# Mutating a nanobody against a Zixibacteria sorting domain protein

The target is the secretion system C-terminal sorting domain-containing protein from candidate division Zixibacteria bacterium CG_4_9_14_3_um_filter_46_8.

Target sequence: MKVANTSRPATEVIAERNGIIPSQFGLADAHPNPFNAQTNITFGMPTAGNVNLDIFNLMGQKVATLVNGNMEAGQHTVTWDAANFSSGIYFYKLTAGENTVTKRMALLK

Starting nanobody, numbered sequentially like the target: QVQLVESGGGLVQAGGSLRLSCAASGRTFSIVAMGWFRQAPGKEREFVAAIEWFDGNTYYADSVKGRFTISRDNAKNTVYLQMNSLKPEDTAVYYCAASRTLYDPRDESEYNYWGQGTQVTVSS

All structures and binding changes below are computed predictions, unconfirmed by measurement.

## S30F+F54L+Y103H

According to the prediction, the S30F+F54L+Y103H variant binds worse than the starting design, which remains the running best. In CDR1, Phe30 trades a hydrogen bond for packing against target Phe25, Pro46 and Asn99. In CDR2, Leu54 loses target Pro22, Phe43 and Gly44, while in CDR3, His103 loses target Phe91. The pose also shifts, and no single mutation can be blamed.

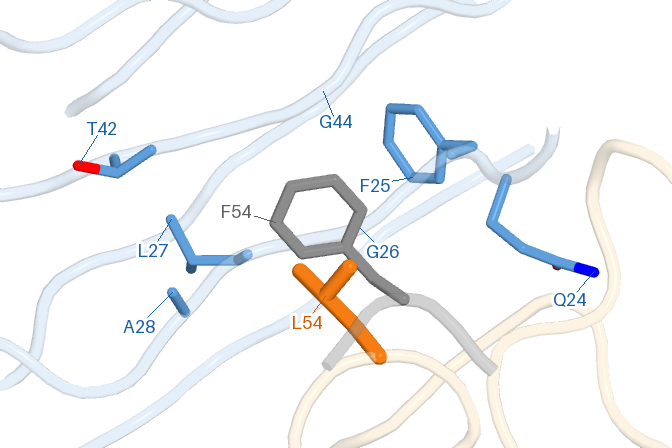
F54L near target Gly26, Leu27 and Ala28, with the old side chain gray, the new one orange and target residues blue. Dashes in these pictures mark polar contacts in a single prediction; the text counts only contacts that most of the models share.

## S30I

The S30I variant is expected to lose much of its affinity. Binder Ser30 makes a backbone hydrogen bond to target Asn99, and with isoleucine the complex cannot be modelled reliably. No new contacts are available to explain the loss.

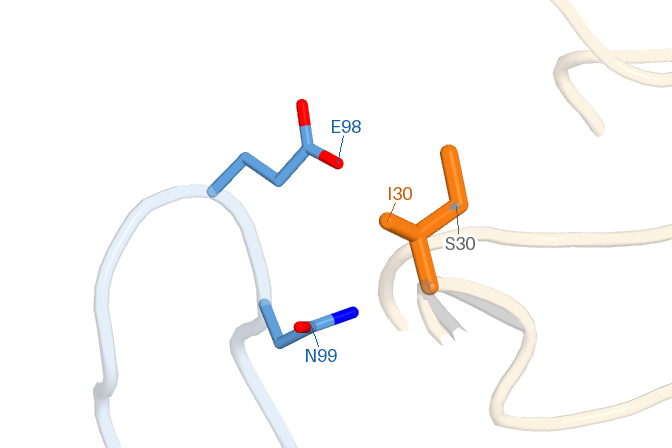
S30I overlaid on the earlier pose, beside target Glu98 and Asn99.

## Y103G

Under Y103G, the interface is predicted to become much weaker. Binder Tyr103 rests against target strand residues Phe91 and Thr102, whereas the variant finds no dependable placement. Glycine removes the side chain entirely, suggesting that this packing helps anchor CDR3.

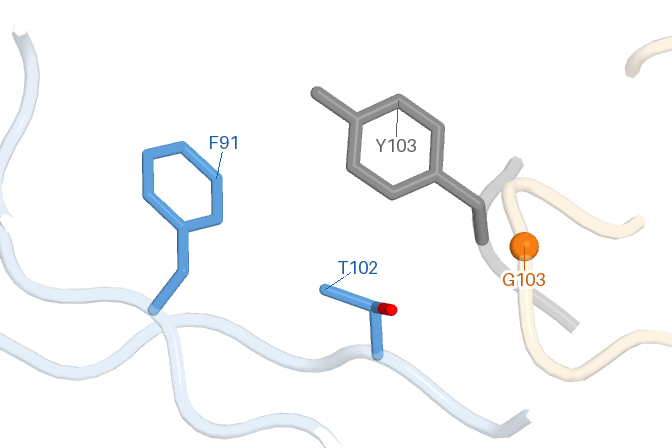
Y103G overlaid on the earlier pose, beside target Phe91 and Thr102.

## R100S+Y103E

Predicted binding after R100S+Y103E is greatly reduced. In CDR3, Arg100 lies against target Glu98 and makes a backbone hydrogen bond to target Asn99. The variant has no trustworthy pose. A charged glutamate plausibly suits target Phe91 poorly, but either mutation could be responsible.

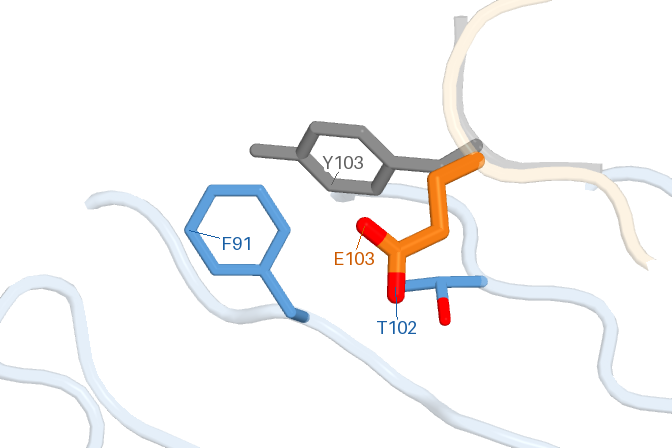
Y103E overlaid on the earlier pose, beside target Phe91 and Thr102.

## D55Q

Consider D55Q. Relative to the running best, computed affinity is sharply lowered. Asp55 in CDR2 touches target Ala28 and forms a salt bridge with target Lys103, despite the nearby negative charge of target Asp29. Glutamine is neutral and longer. Either difference could matter, but its pose is too uncertain to tell.

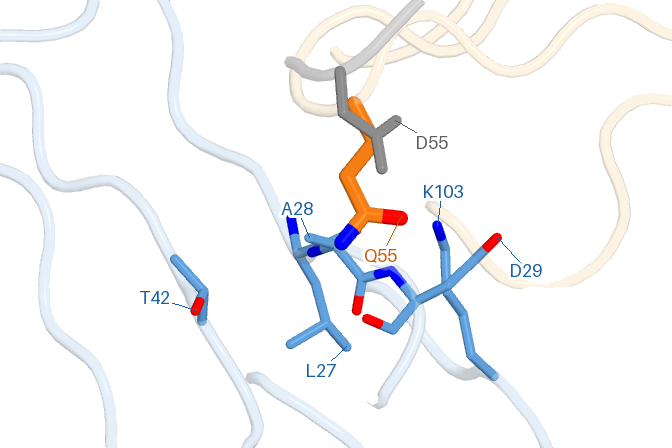
D55Q overlaid on the earlier pose, beside target Ala28, Asp29 and Lys103.

## N57S+R100S

Once N57S+R100S is made, the binder is expected to grip the target far more loosely. Serine may be too short to replace either the hydrogen bond from CDR2 Asn57 to target Asp29 or the packing of binder Arg100 against target Glu98. No reliable complex emerges to test this.

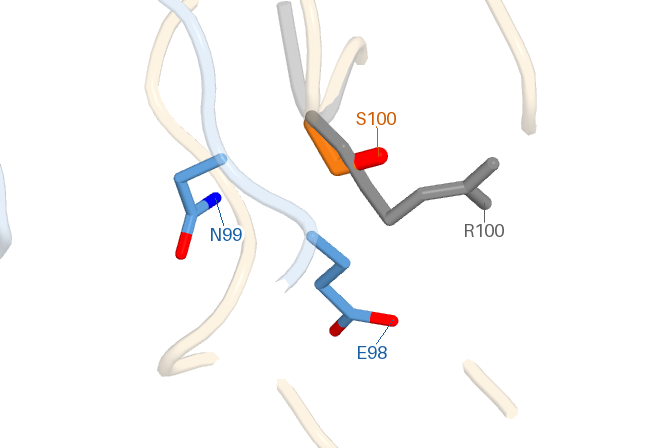
R100S overlaid on the earlier pose, beside target Glu98 and Asn99.

## F29R

According to the prediction, the F29R variant binds better, and it becomes the running best. Phe29 in CDR1 only grazes target Gln24 and Phe25. Arginine also reaches target Ser23, Pro46 and Thr47, but such faint contacts do not clearly explain the gain.

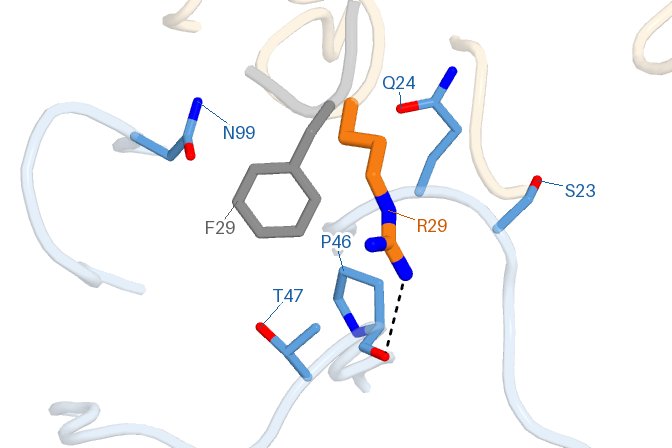
F29R near target Ser23, Gln24, Pro46 and Thr47.

## R29V

The R29V variant is expected to roughly keep the affinity of the running best, so Arg29 stays. Valine no longer reaches target Pro46 or Thr47, while binder Asp55 gains a hydrogen bond and binder Arg100 loses one. The earlier gain may therefore owe more to removing phenylalanine than to adding charge.

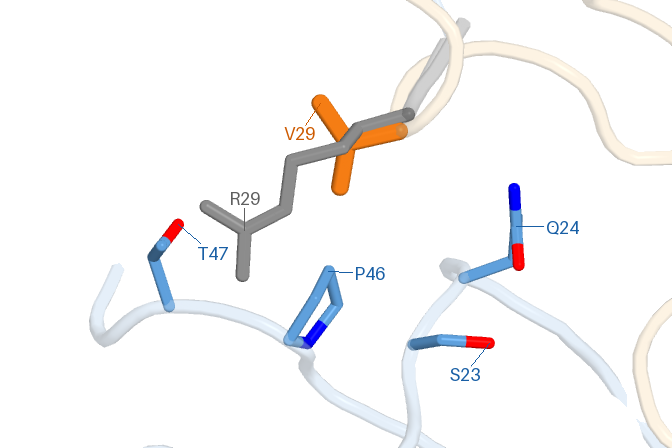
R29V near target Ser23, Gln24, Pro46 and Thr47.

## S30K+L102V+Y103M

Under S30K+L102V+Y103M, the modelled interface becomes weaker. Binder Lys30 keeps the bond to target Asn99. Like leucine, Val102 in CDR3 pairs its backbone with target Thr100 and Thr102 and lies against target Val101. However, binder Met103 loses target Phe91, and binder Arg100 loses its backbone bond to target Thr100. Both losses may contribute.

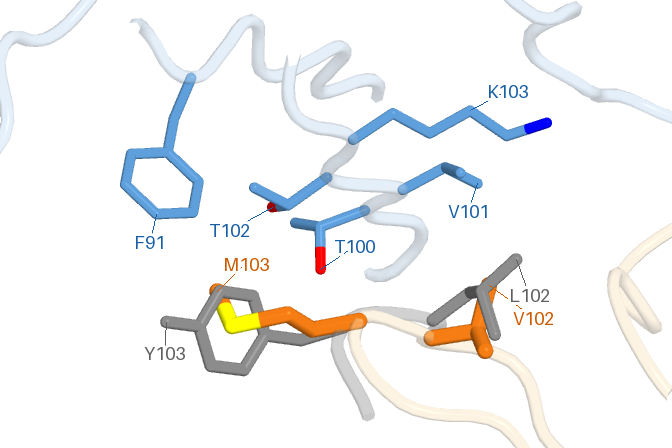
L102V+Y103M near target Phe91, Val101 and Thr102.

## S30R+E52M+L102V

After S30R+E52M+L102V, predicted binding is much reduced. Binder Arg30 adds contacts with target Asn99, and binder Val102 preserves the backbone pairing. Replacing Glu52 in CDR2 with neutral methionine removes a salt bridge to target Lys103, a plausible cause that this variant does not isolate.

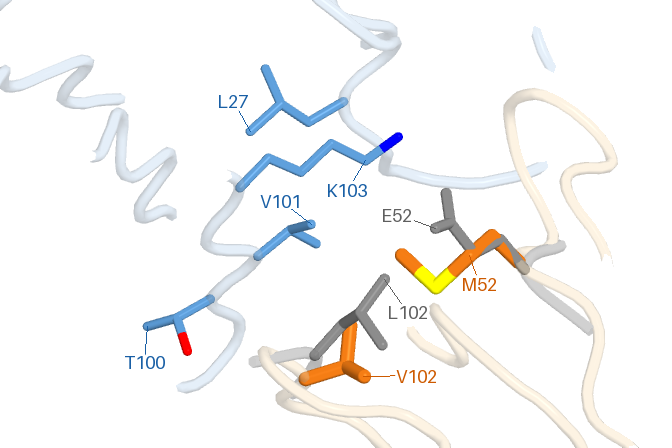
E52M+L102V near target Leu27, Val101 and Lys103.

## N57S+Y103K

Consider N57S+Y103K. Computed affinity falls far below that of the running best. Binder Ser57 gives up the hydrogen bond to target Asp29, and the binder's new lysine touches target Thr102 but misses Phe91. Binder Asp55 also loses its salt bridge and binder Arg100 a backbone bond, so the damage appears distributed.

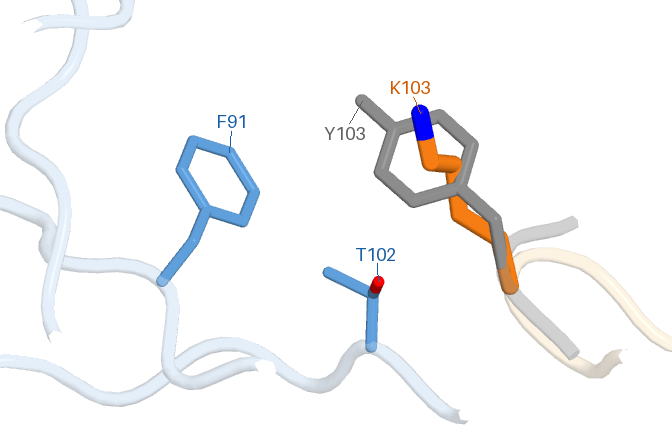
Y103K near target Phe91 and Thr102.

## W53M+L102I+Y103F

Once W53M+L102I+Y103F is made, the binder is predicted to grip more tightly, and all three mutations are carried forward. Met53 in CDR2 still lies against target Gln24, and binder Ile102 retains the strand pairing. Binder Phe103 covers target Phe91 and Thr102, suggesting that the tyrosine hydroxyl is dispensable. Binder Thr28 actually loses a hydrogen bond to target Gln24, so the contacts leave the gain unexplained.

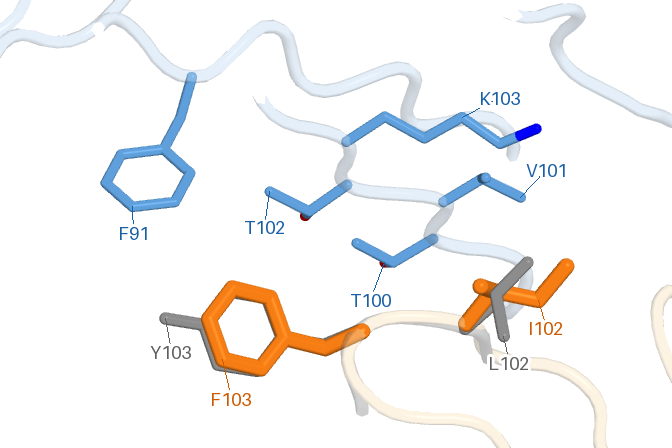
L102I+Y103F near target Phe91, Val101 and Thr102.

## D55G

According to the prediction, the D55G variant binds worse than the running best. Glycine escapes the repulsion from target Asp29 but forfeits the salt bridge to target Lys103 and makes no lasting contact in return. It may also loosen CDR2.

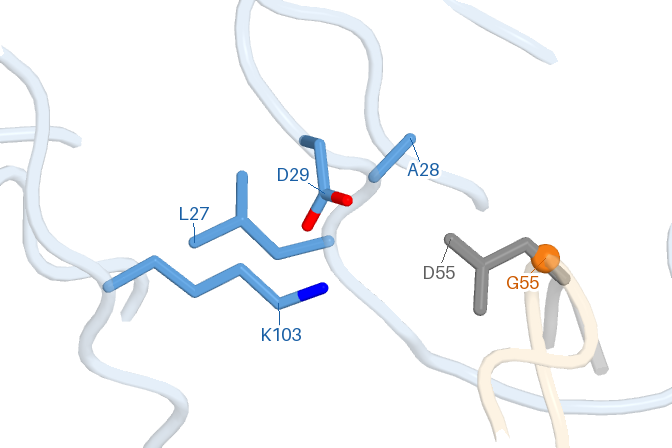
D55G near target Asp29 and Lys103.

## F54L

The F54L variant is expected to lose affinity. Binder Phe54 spans target loop residues Pro22, Gly26, Leu27 and Ala28 and strand residues Phe43, Gly44 and Gln75. Of these, leucine retains only Gly26 and Leu27. A flat ring probably fits better over the backbone that the target's glycines leave exposed.

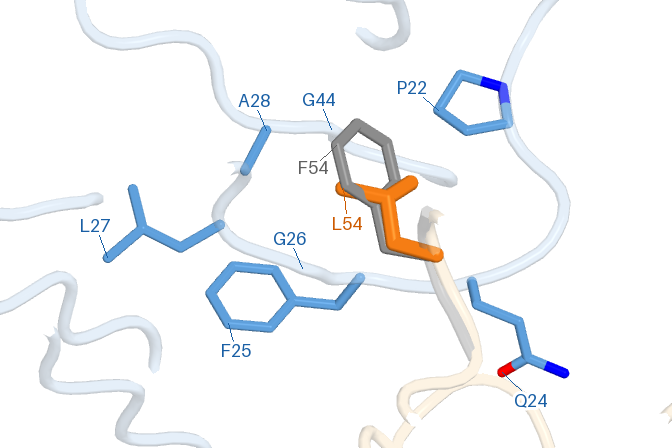
F54L near target Pro22, Gly26, Leu27 and Gly44.

## T28S+S30G

Under T28S+S30G, the interface is predicted to weaken. Position 28 in CDR1 only brushes target Gln24 before and after. Binder Gly30 and Arg100 both lose their backbone hydrogen bonds to target Asn99, perhaps because glycine makes CDR1 more flexible, although the mutations are not tested separately.

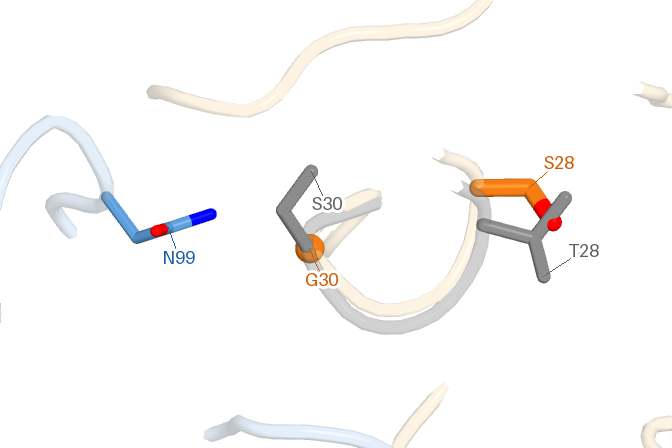
T28S+S30G near target Asn99.

## I31V+I102F+F103L

Predicted binding after I31V+I102F+F103L is essentially unchanged, and the running best stands. Position 31 in CDR1 remains at the fringe, by target Gln24. Binder Leu103 loses target Phe91, while binder Phe102 keeps its backbone pairing and adds packing against target Lys103. These changes may offset each other, as may a backbone bond gained by binder Arg29 and one lost by binder Arg100.

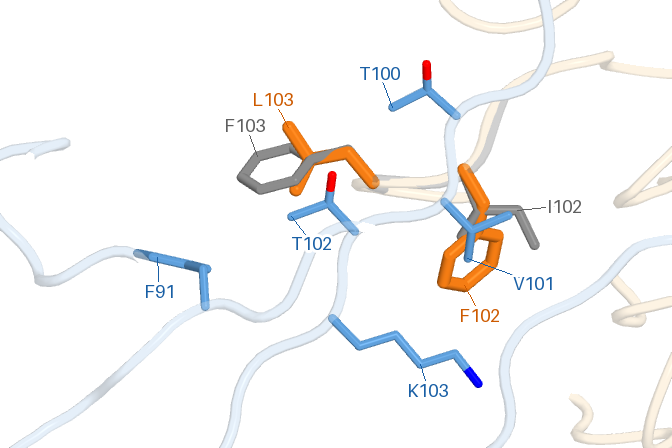
I102F+F103L near target Phe91, Val101 and Lys103.

## F54V

Consider F54V. Relative to the running best, computed affinity is greatly lowered. Of the patch under the ring, valine reaches only target Gly26, and binder Met53 loses target Gln24. New contacts from binder Arg29 and Asp55 evidently do not compensate. From phenylalanine to leucine to valine, predicted binding falls as coverage shrinks.

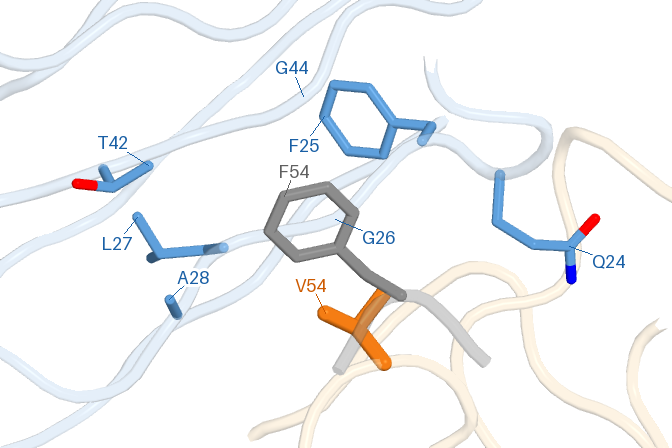
F54V near target Gly26, Leu27, Ala28 and Gly44.

## R29K

Once R29K is made, the binder is expected to grip about as tightly as the running best, which keeps Arg29. Lysine preserves the charge and exchanges scattered light contacts for packing against target Pro46, again suggesting a tolerant position.

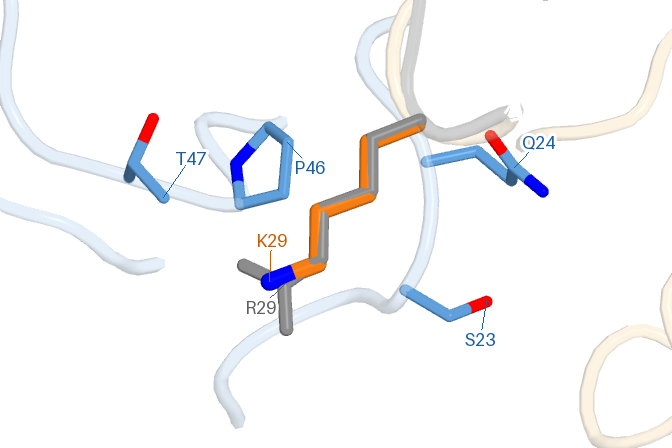
R29K near target Pro46 and Thr47.

## S30I+D55S

According to the prediction, the S30I+D55S variant binds better, and both mutations are kept. Binder Ile30 preserves the backbone hydrogen bond to target Asn99. Binder Ser55 skims target Leu27 and Ala28, shedding both the salt bridge and the repulsion from target Asp29. Serine may relieve that repulsion without glutamine's bulk or glycine's flexibility. Yet S30I alone fares far worse in the starting design, and D55S is never tested alone, so the gain may depend on the pairing or on the intervening mutations.

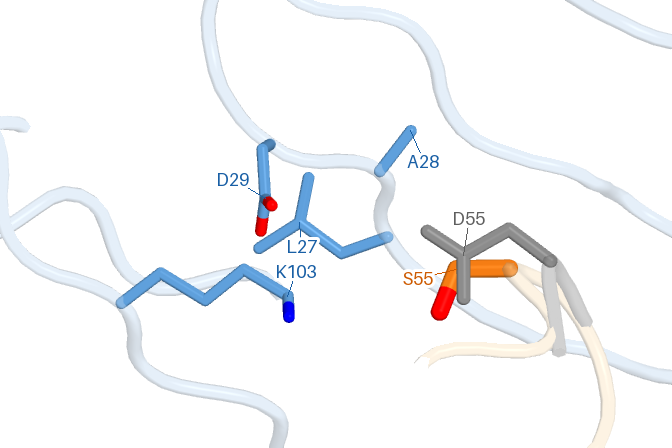
D55S near target Leu27, Ala28, Asp29 and Lys103.

## F29R+S30I+W53M+D55S+L102I+Y103F

This combination is the overall best. It has a confidently modelled interface and is predicted to bind far better than the starting design.

Final sequence: QVQLVESGGGLVQAGGSLRLSCAASGRTRIIVAMGWFRQAPGKEREFVAAIEMFSGNTYYADSVKGRFTISRDNAKNTVYLQMNSLKPEDTAVYYCAASRTIFDPRDESEYNYWGQGTQVTVSS

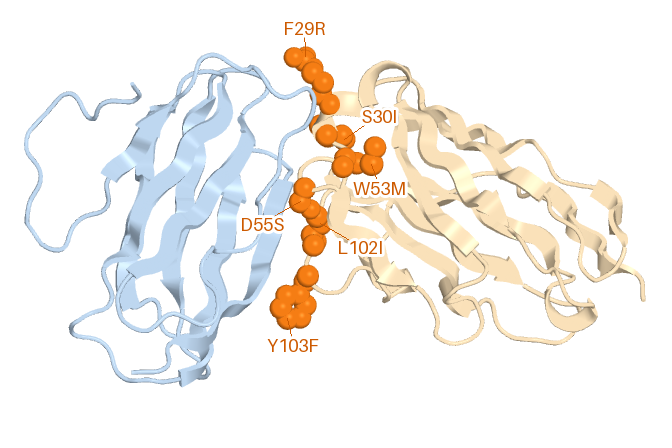
The final complex, with the target pale blue, the binder pale orange and mutated side chains as orange spheres.

## What the target wants from a binder

The predictions most clearly favor phenylalanine at binder position 54, covering the target patch around Gly26 and Gly44. Smaller aliphatic side chains are best avoided there.

In CDR3, they favor a hydrophobic residue at 102 whose backbone pairs with target Thr100 and Thr102, followed by an aromatic residue at 103 against target Phe91. Leucine at 103 is tolerated in a variant with binder Phe102, but every variant with glycine or a charged residue at 103 fares far worse.

Around these anchors, the favored design pairs binder Glu52 with target Lys103, binder Asn57 with target Asp29, and binder Arg27 and Arg100 with target Glu98. Framework Asn74 also hydrogen bonds to target Ser23. Replacing binder Glu52, Asn57 or Arg100 is disfavored, though the evidence comes only from combined mutations.

Binder position 29 accepts arginine, lysine or valine. At binder positions 30 and 55, the predictions favor isoleucine and serine together, with the backbone bond to target Asn99 intact, and they disfavor the variants carrying glutamine at 55 or glycine at either site.